Nanobody design against a cytochrome b5 heme-binding domain

Target, a cytochrome b5 heme-binding domain-containing protein from Actinomycetes: MGYTMDQVKANNTSASCWTVIDNNVYNLTNWISSHPGGAGAIRSLCGVDGTSSFKAQHANQSNPASRLSSYLLGPLSR

Starting nanobody, numbered sequentially along the chain: QVQLQESGGGLVQAGGSLRLSCAASGRTSSLLIMGWFRQAPGKEREFVAAIDLIFGDTKYVDSVKGRFTISRDNSKNTVYLEMNSLKPEDTAVYYCGAAREIASEDELLRAMDYWGQGTQVTVSS

All structures and outcomes here were predicted computationally, and none was checked by experiment.

The first candidate was D57F+I102Y. Binder Asp57, in CDR2, had rested on target Gly40 and Ala41 and hydrogen-bonded to the Ala41 backbone, while Ile102, in CDR3, lay against target Trp31, Ser34 and His35. The pair was a large downgrade to predicted binding. No reliable pose emerged; phenylalanine cannot make aspartate's hydrogen bond, and either ring may have been too bulky.

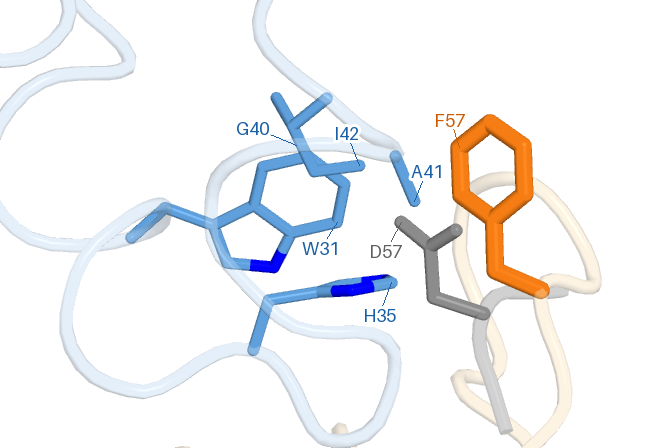
D57F near target Trp31, His35, Gly40 and Ala41, with the old side chain gray, the new one orange and target residues blue. Only one of the repeated predictions is pictured each time, with dashes for its possible hydrogen bonds; the discussion ignores those that don't recur across predictions.

In T28I+L31S+L53I+D57E, binder Thr28 and Leu53 had grazed target Arg67, Leu31 had bonded to it through its backbone, and Asp57 had held target Ala41. The variant was predicted to bind far worse than the start. Its placement was uncertain. Glutamate keeps the charge but may overshoot the target backbone.

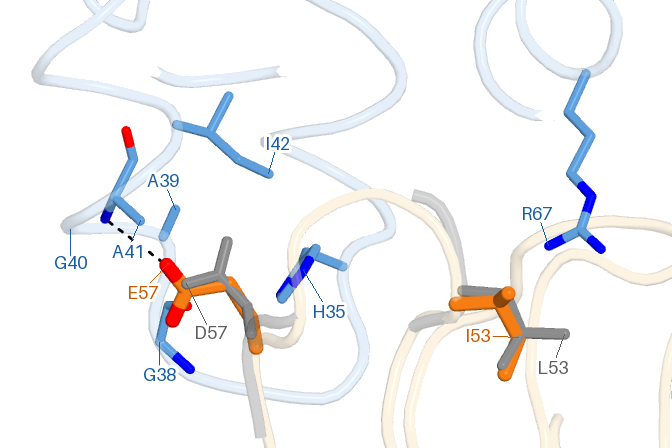
D57E and L53I near target Gly40, Ala41 and Arg67.

D52L+D57E+A103G+E105N changed binder Asp52, which had touched target Trp31 and hydrogen-bonded to His35, along with Asp57 and two CDR3 residues skimming target Pro36. Estimated affinity was far below the start's. The complex was unresolved, plausibly because both aspartates' bonds were disturbed.

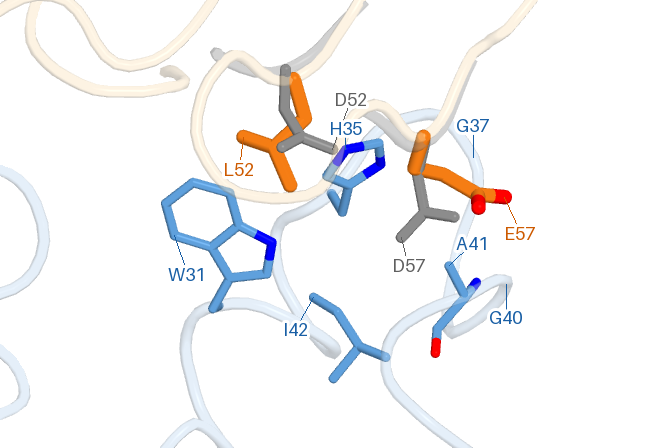
D57E and D52L, overlaid on the earlier pose, near target Trp31, His35 and Ala41.

I54Y+D57L again replaced the binder's link to target Ala41, together with Ile54, which had contacted target Trp31, Phe54, Arg67 and Leu68. Predicted affinity fell sharply. No dependable structure resulted, but tyrosine may have crowded its site, and leucine offers no polar group.

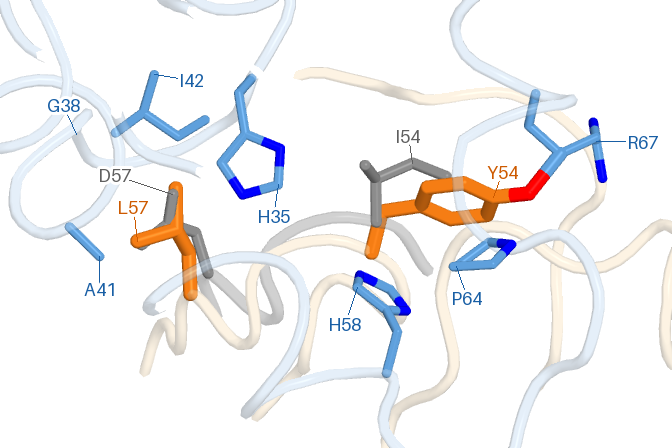
I54Y and D57L near target Ala41, His58 and Arg67.

T28K+S29A+F55S+E105D altered three peripheral binder residues and Phe55, whose CDR2 ring had sat among target Leu28, Trp31, Ile42, Leu45, Phe54 and Leu68. This was a major setback for modelled binding. The pose was indeterminate. Serine would probably leave that hydrophobic pocket unfilled.

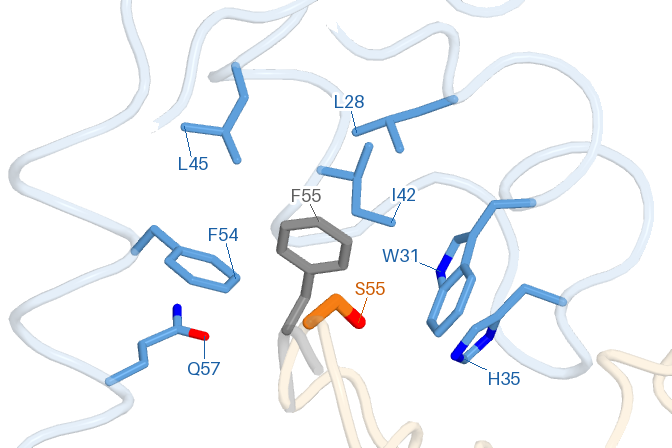
F55S, overlaid on the earlier pose, near target Leu28, Trp31, Ile42, Leu45 and Phe54.

A103P+L108F lay in CDR3, where binder Ala103 had brushed target Ser34 to Pro36 and Leu108 had leaned on Pro36. The variant was expected to bind much worse. It could not be placed reliably, perhaps because of a constrained loop or excess bulk.

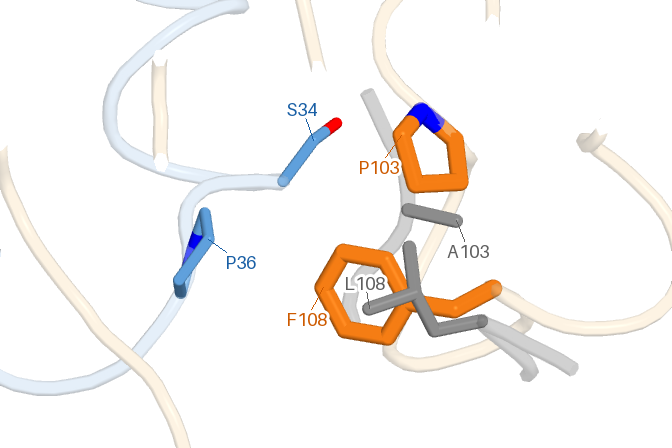
A103P and L108F near target Ser34 and Pro36.

I54M+F55W replaced the adjacent binder residues that had covered the hydrophobic patch around target Trp31 and Phe54. Affinity was estimated to be far lower than at the start. No clear arrangement was found. Both remained hydrophobic, so shape was the likelier problem.

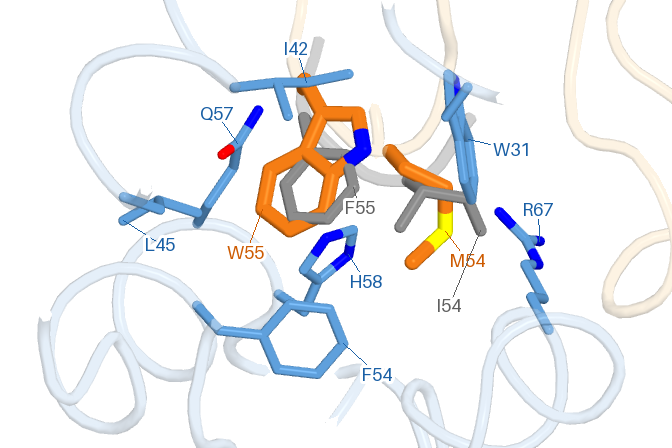
F55W and I54M near target Trp31, Ile42, Leu45 and Phe54.

In K59N+I102T, binder Lys59 had lain along target Pro36 and Gly37, and Ile102 against target Trp31, Ser34 and His35. Computed affinity fell. The pose was again uncertain, and the shorter polar residues presumably covered less of this surface.

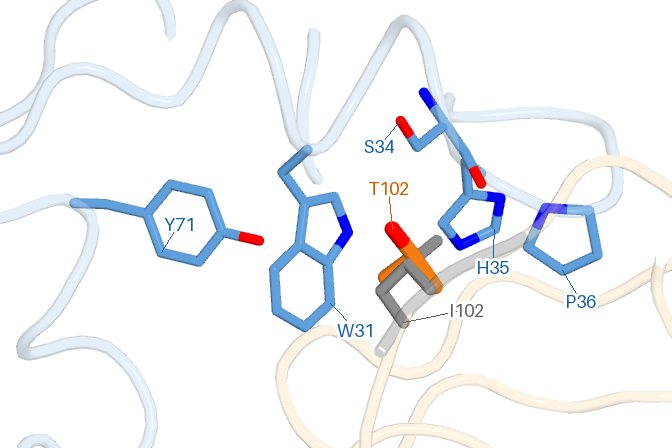
I102T near target Trp31, Ser34 and His35.

L32K+I54L+I102P+S104F changed three binder residues touching target Trp31, as well as Ser104, which had shared a backbone hydrogen bond with target Ser34. The set was a severe downgrade to predicted binding. Without a trustworthy pose, no single swap could be blamed.

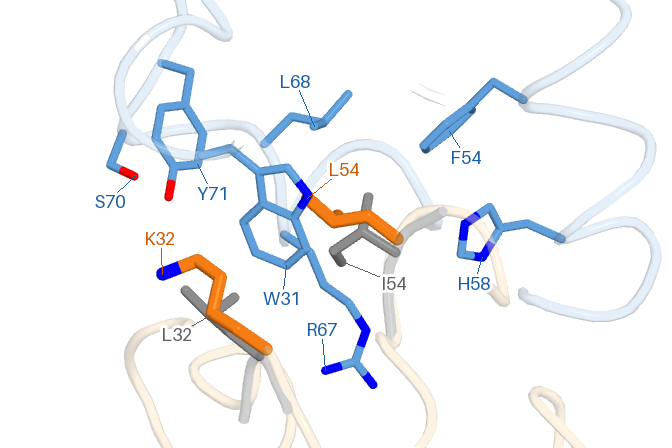
I54L and L32K near target Trp31, Phe54 and Arg67.

In I33L+S104P, binder Ile33, in CDR1, had rested on target Pro36, and Ser104 had bonded to target Ser34. The variant was predicted to bind better and became the best design so far. Leu33 only grazed Pro36, while Pro104 packed against Ser34 in place of the bond. The contacts did not explain the gain, though proline may have stiffened CDR3.

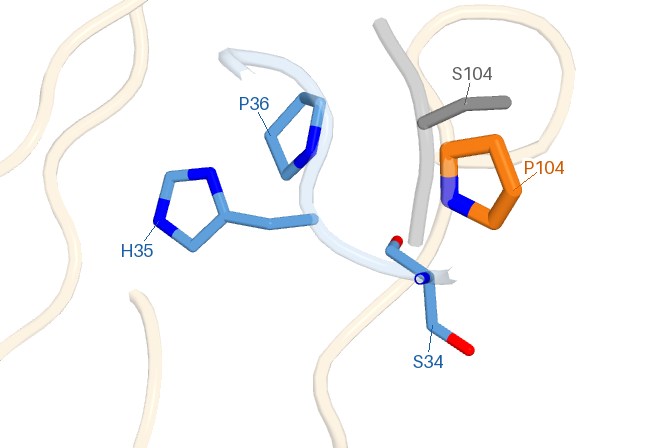
S104P near target Ser34, His35 and Pro36.

S29I+L32K+I54A+E107R was built on that design. Binder Ser29 had made a backbone bond to target Arg67, Leu32 and Ile54 had both touched target Trp31 and Arg67, and Glu107 had no steady partner. Estimated affinity was higher, and all four swaps were kept. Ile29 packed on Arg67, Lys32 and Ala54 retained Trp31, and Ala54 kept its backbone bond to target His58. Binder Asp52 gained a hydrogen bond to Trp31, and Leu53 settled on Arg67. A smaller residue 54 may have let CDR2 seat more closely.

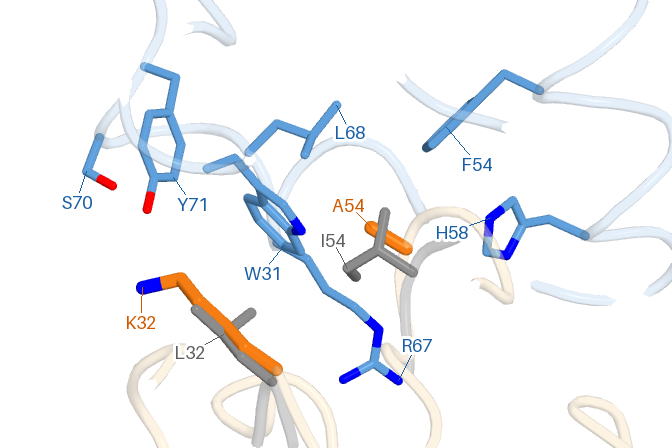
I54A and L32K near target Trp31, His58 and Arg67.

L31D+K32Y replaced CDR1 residues that had met target Arg67 through the backbone and target Trp31 by packing, respectively. Predicted affinity fell relative to the best design so far. Asp31 bonded to the backbone of target Ser66 and Arg67, but Tyr32 found no lasting contact, and binder Phe55 lost its backbone bond to target Gln57. The new bonds apparently did not repay the rearrangement.

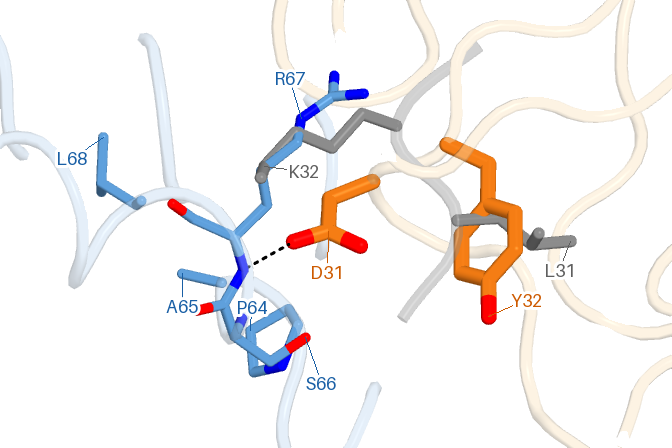
L31D and K32Y, with the old binder overlaid on the new pose, near target Ala65, Ser66 and Arg67.

L31I+A50V changed the same binder Leu31 and also Ala50, a CDR2 residue that had scarcely reached target Pro36. The pair was an upgrade to predicted binding and was carried forward. Ile31 kept the backbone bond to target Arg67, and Val50 packed on Pro36, although binder Leu33 no longer did. Binder Ile29 reached target Ser66, and framework Asn74 bonded to target His58. Slightly more nonpolar bulk may have improved the fit.

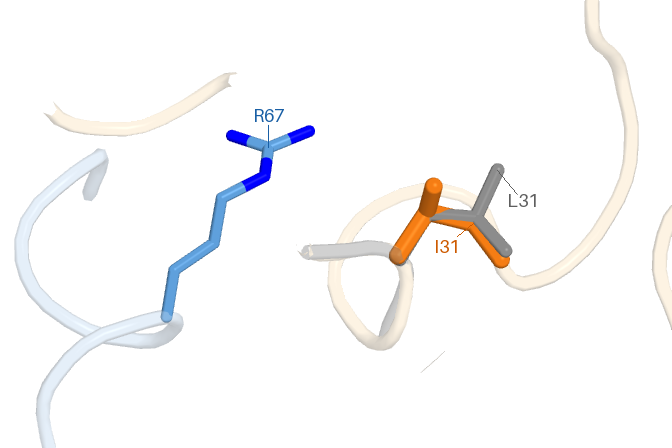
L31I beside target Arg67.

In D52F+I102M, both original binder residues had contacted target Trp31 and His35, Asp52 through hydrogen bonds. The variant was predicted to bind far worse than the best design so far. No credible pose was obtained. Like leucine earlier, phenylalanine could not supply those bonds.

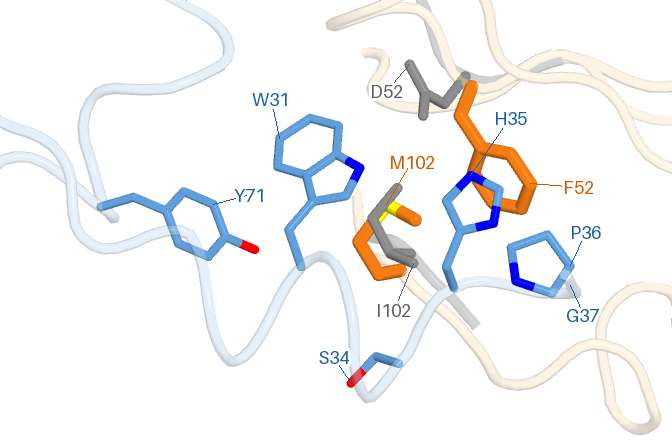
I102M and D52F, overlaid on the earlier pose, near target Trp31, Ser34 and His35.

F55Y+P104G altered the binder's pocket-filling ring and the proline that now lightly touched target Ser34 to Pro36. Estimated affinity was much lower. The placement was unreliable. A buried hydroxyl may have been costly, and glycine may have loosened CDR3.

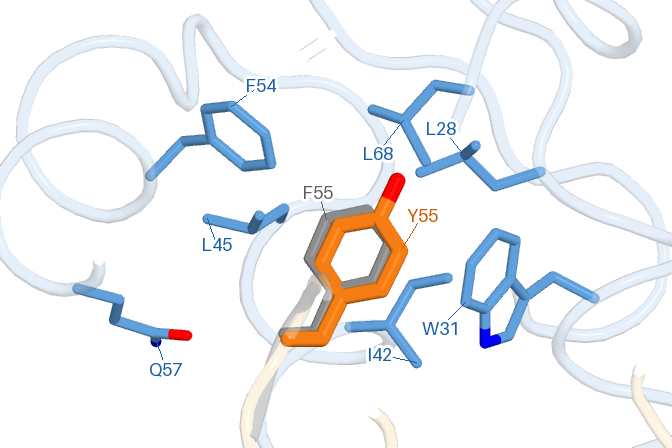
F55Y, overlaid on the earlier pose, near target Leu28, Ile42, Leu45 and Phe54.

A54I+I102P replaced two binder residues packed on target Trp31, one of which, Ile102, also met Ser34 and His35. Modelled affinity dropped steeply. Ile54 reached target Arg67 and Leu68, but Pro102 lost His35. Binder Asp52 lost its bond to Trp31, and Asp57 its bonds to target Gly40 and Ile42. The added bulk may have displaced CDR2.

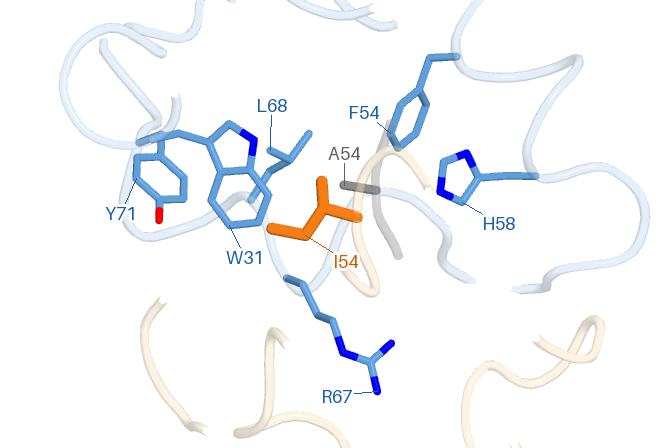
A54I near target Trp31, Arg67 and Leu68.

In I29R+D57E, binder Ile29 had packed on target Ser66 and Arg67, and Asp57 had bonded to the backbone of target Gly40, Ala41 and Ile42. This was a downgrade to expected binding. Arg29 made only glancing contact, possibly repelled by Arg67, and Glu57 kept only the bond to Ala41. The shorter aspartate seemed better matched to this helix end, where exposed backbone amides typically welcome a carboxylate.

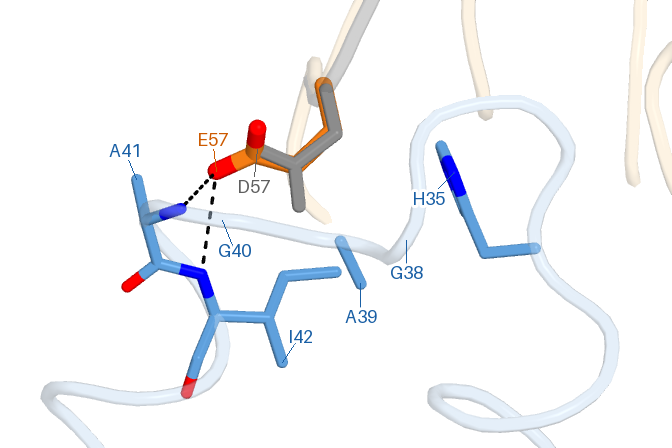
D57E near target Gly40, Ala41 and Ile42.

K32L+A54I+A103G+P104S changed two binder residues on target Trp31 and two skimming target Ser34 to Pro36. The variant was predicted to bind much worse. Leu32 and Ile54 regained target Arg67, yet binder Leu53 left it and Asp52 again lost its bond to Trp31. That loss accompanied both returns to Ile54, consistent with crowding, though a more flexible CDR3 could also have contributed.

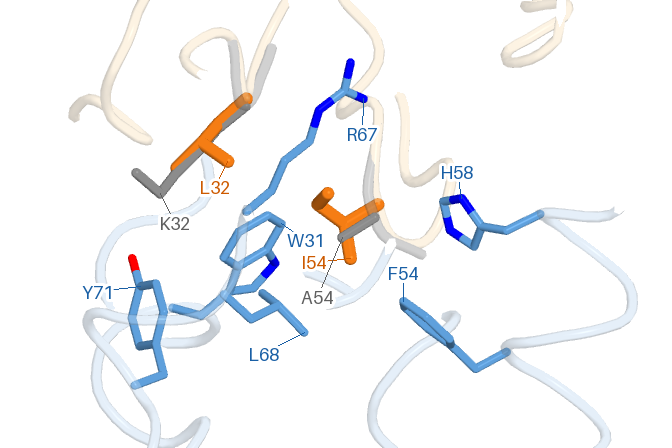
A54I and K32L near target Trp31, Arg67 and Leu68.

T28I+F55N+D57T+L108F replaced binder residues that had met target Arg67, the hydrophobic pocket, the Gly40 to Ile42 backbone and Pro36, respectively. Computed affinity fell heavily. No convincing complex formed, probably because the ring and the carboxylate were removed together.

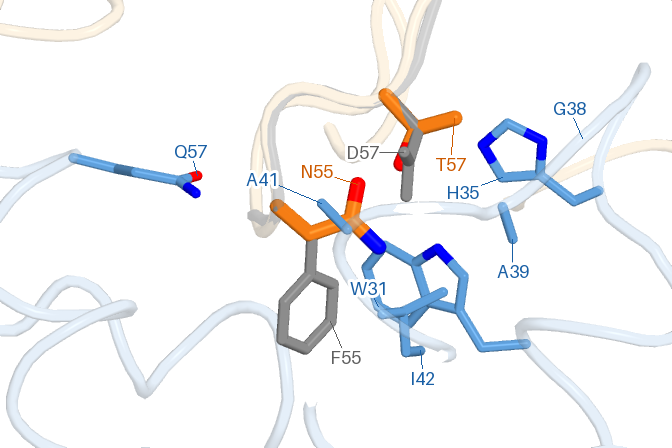
F55N and D57T, overlaid on the earlier pose, near target Trp31, Ala41 and Ile42.

The best design overall carried S29I+L31I+L32K+I33L+A50V+I54A+S104P+E107R. It was predicted to bind far better than the start, with a confidently modelled interface.

Final sequence: QVQLQESGGGLVQAGGSLRLSCAASGRTISIKLMGWFRQAPGKEREFVAVIDLAFGDTKYVDSVKGRFTISRDNSKNTVYLEMNSLKPEDTAVYYCGAAREIAPEDRLLRAMDYWGQGTQVTVSS

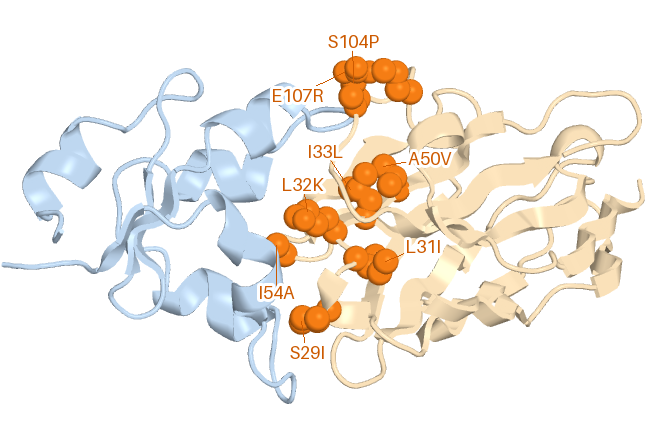
The final complex, with the target pale blue, the binder pale orange and side chains that differ from the start as orange spheres.

No swap was tested alone, so these preferences remained inferences. The predictions favored an interface carried by binder CDR2: Phe55 in the target's hydrophobic pocket, Asp52 bonded to target Trp31 and His35, and Asp57 against the backbone of target Gly40 to Ile42. Every candidate that replaced one of these fared worse. Around them, the predictions favored a small binder residue 54, branched nonpolar residues at 29 near target Arg67 and at 50, 102 and 108 along target Trp31 to Pro36, and proline at 104. They disfavored polar or larger side chains at binder 55, nonpolar ones at 52 and 57, a longer acid at 57, and extra bulk that gained contacts while costing the aspartates their hydrogen bonds.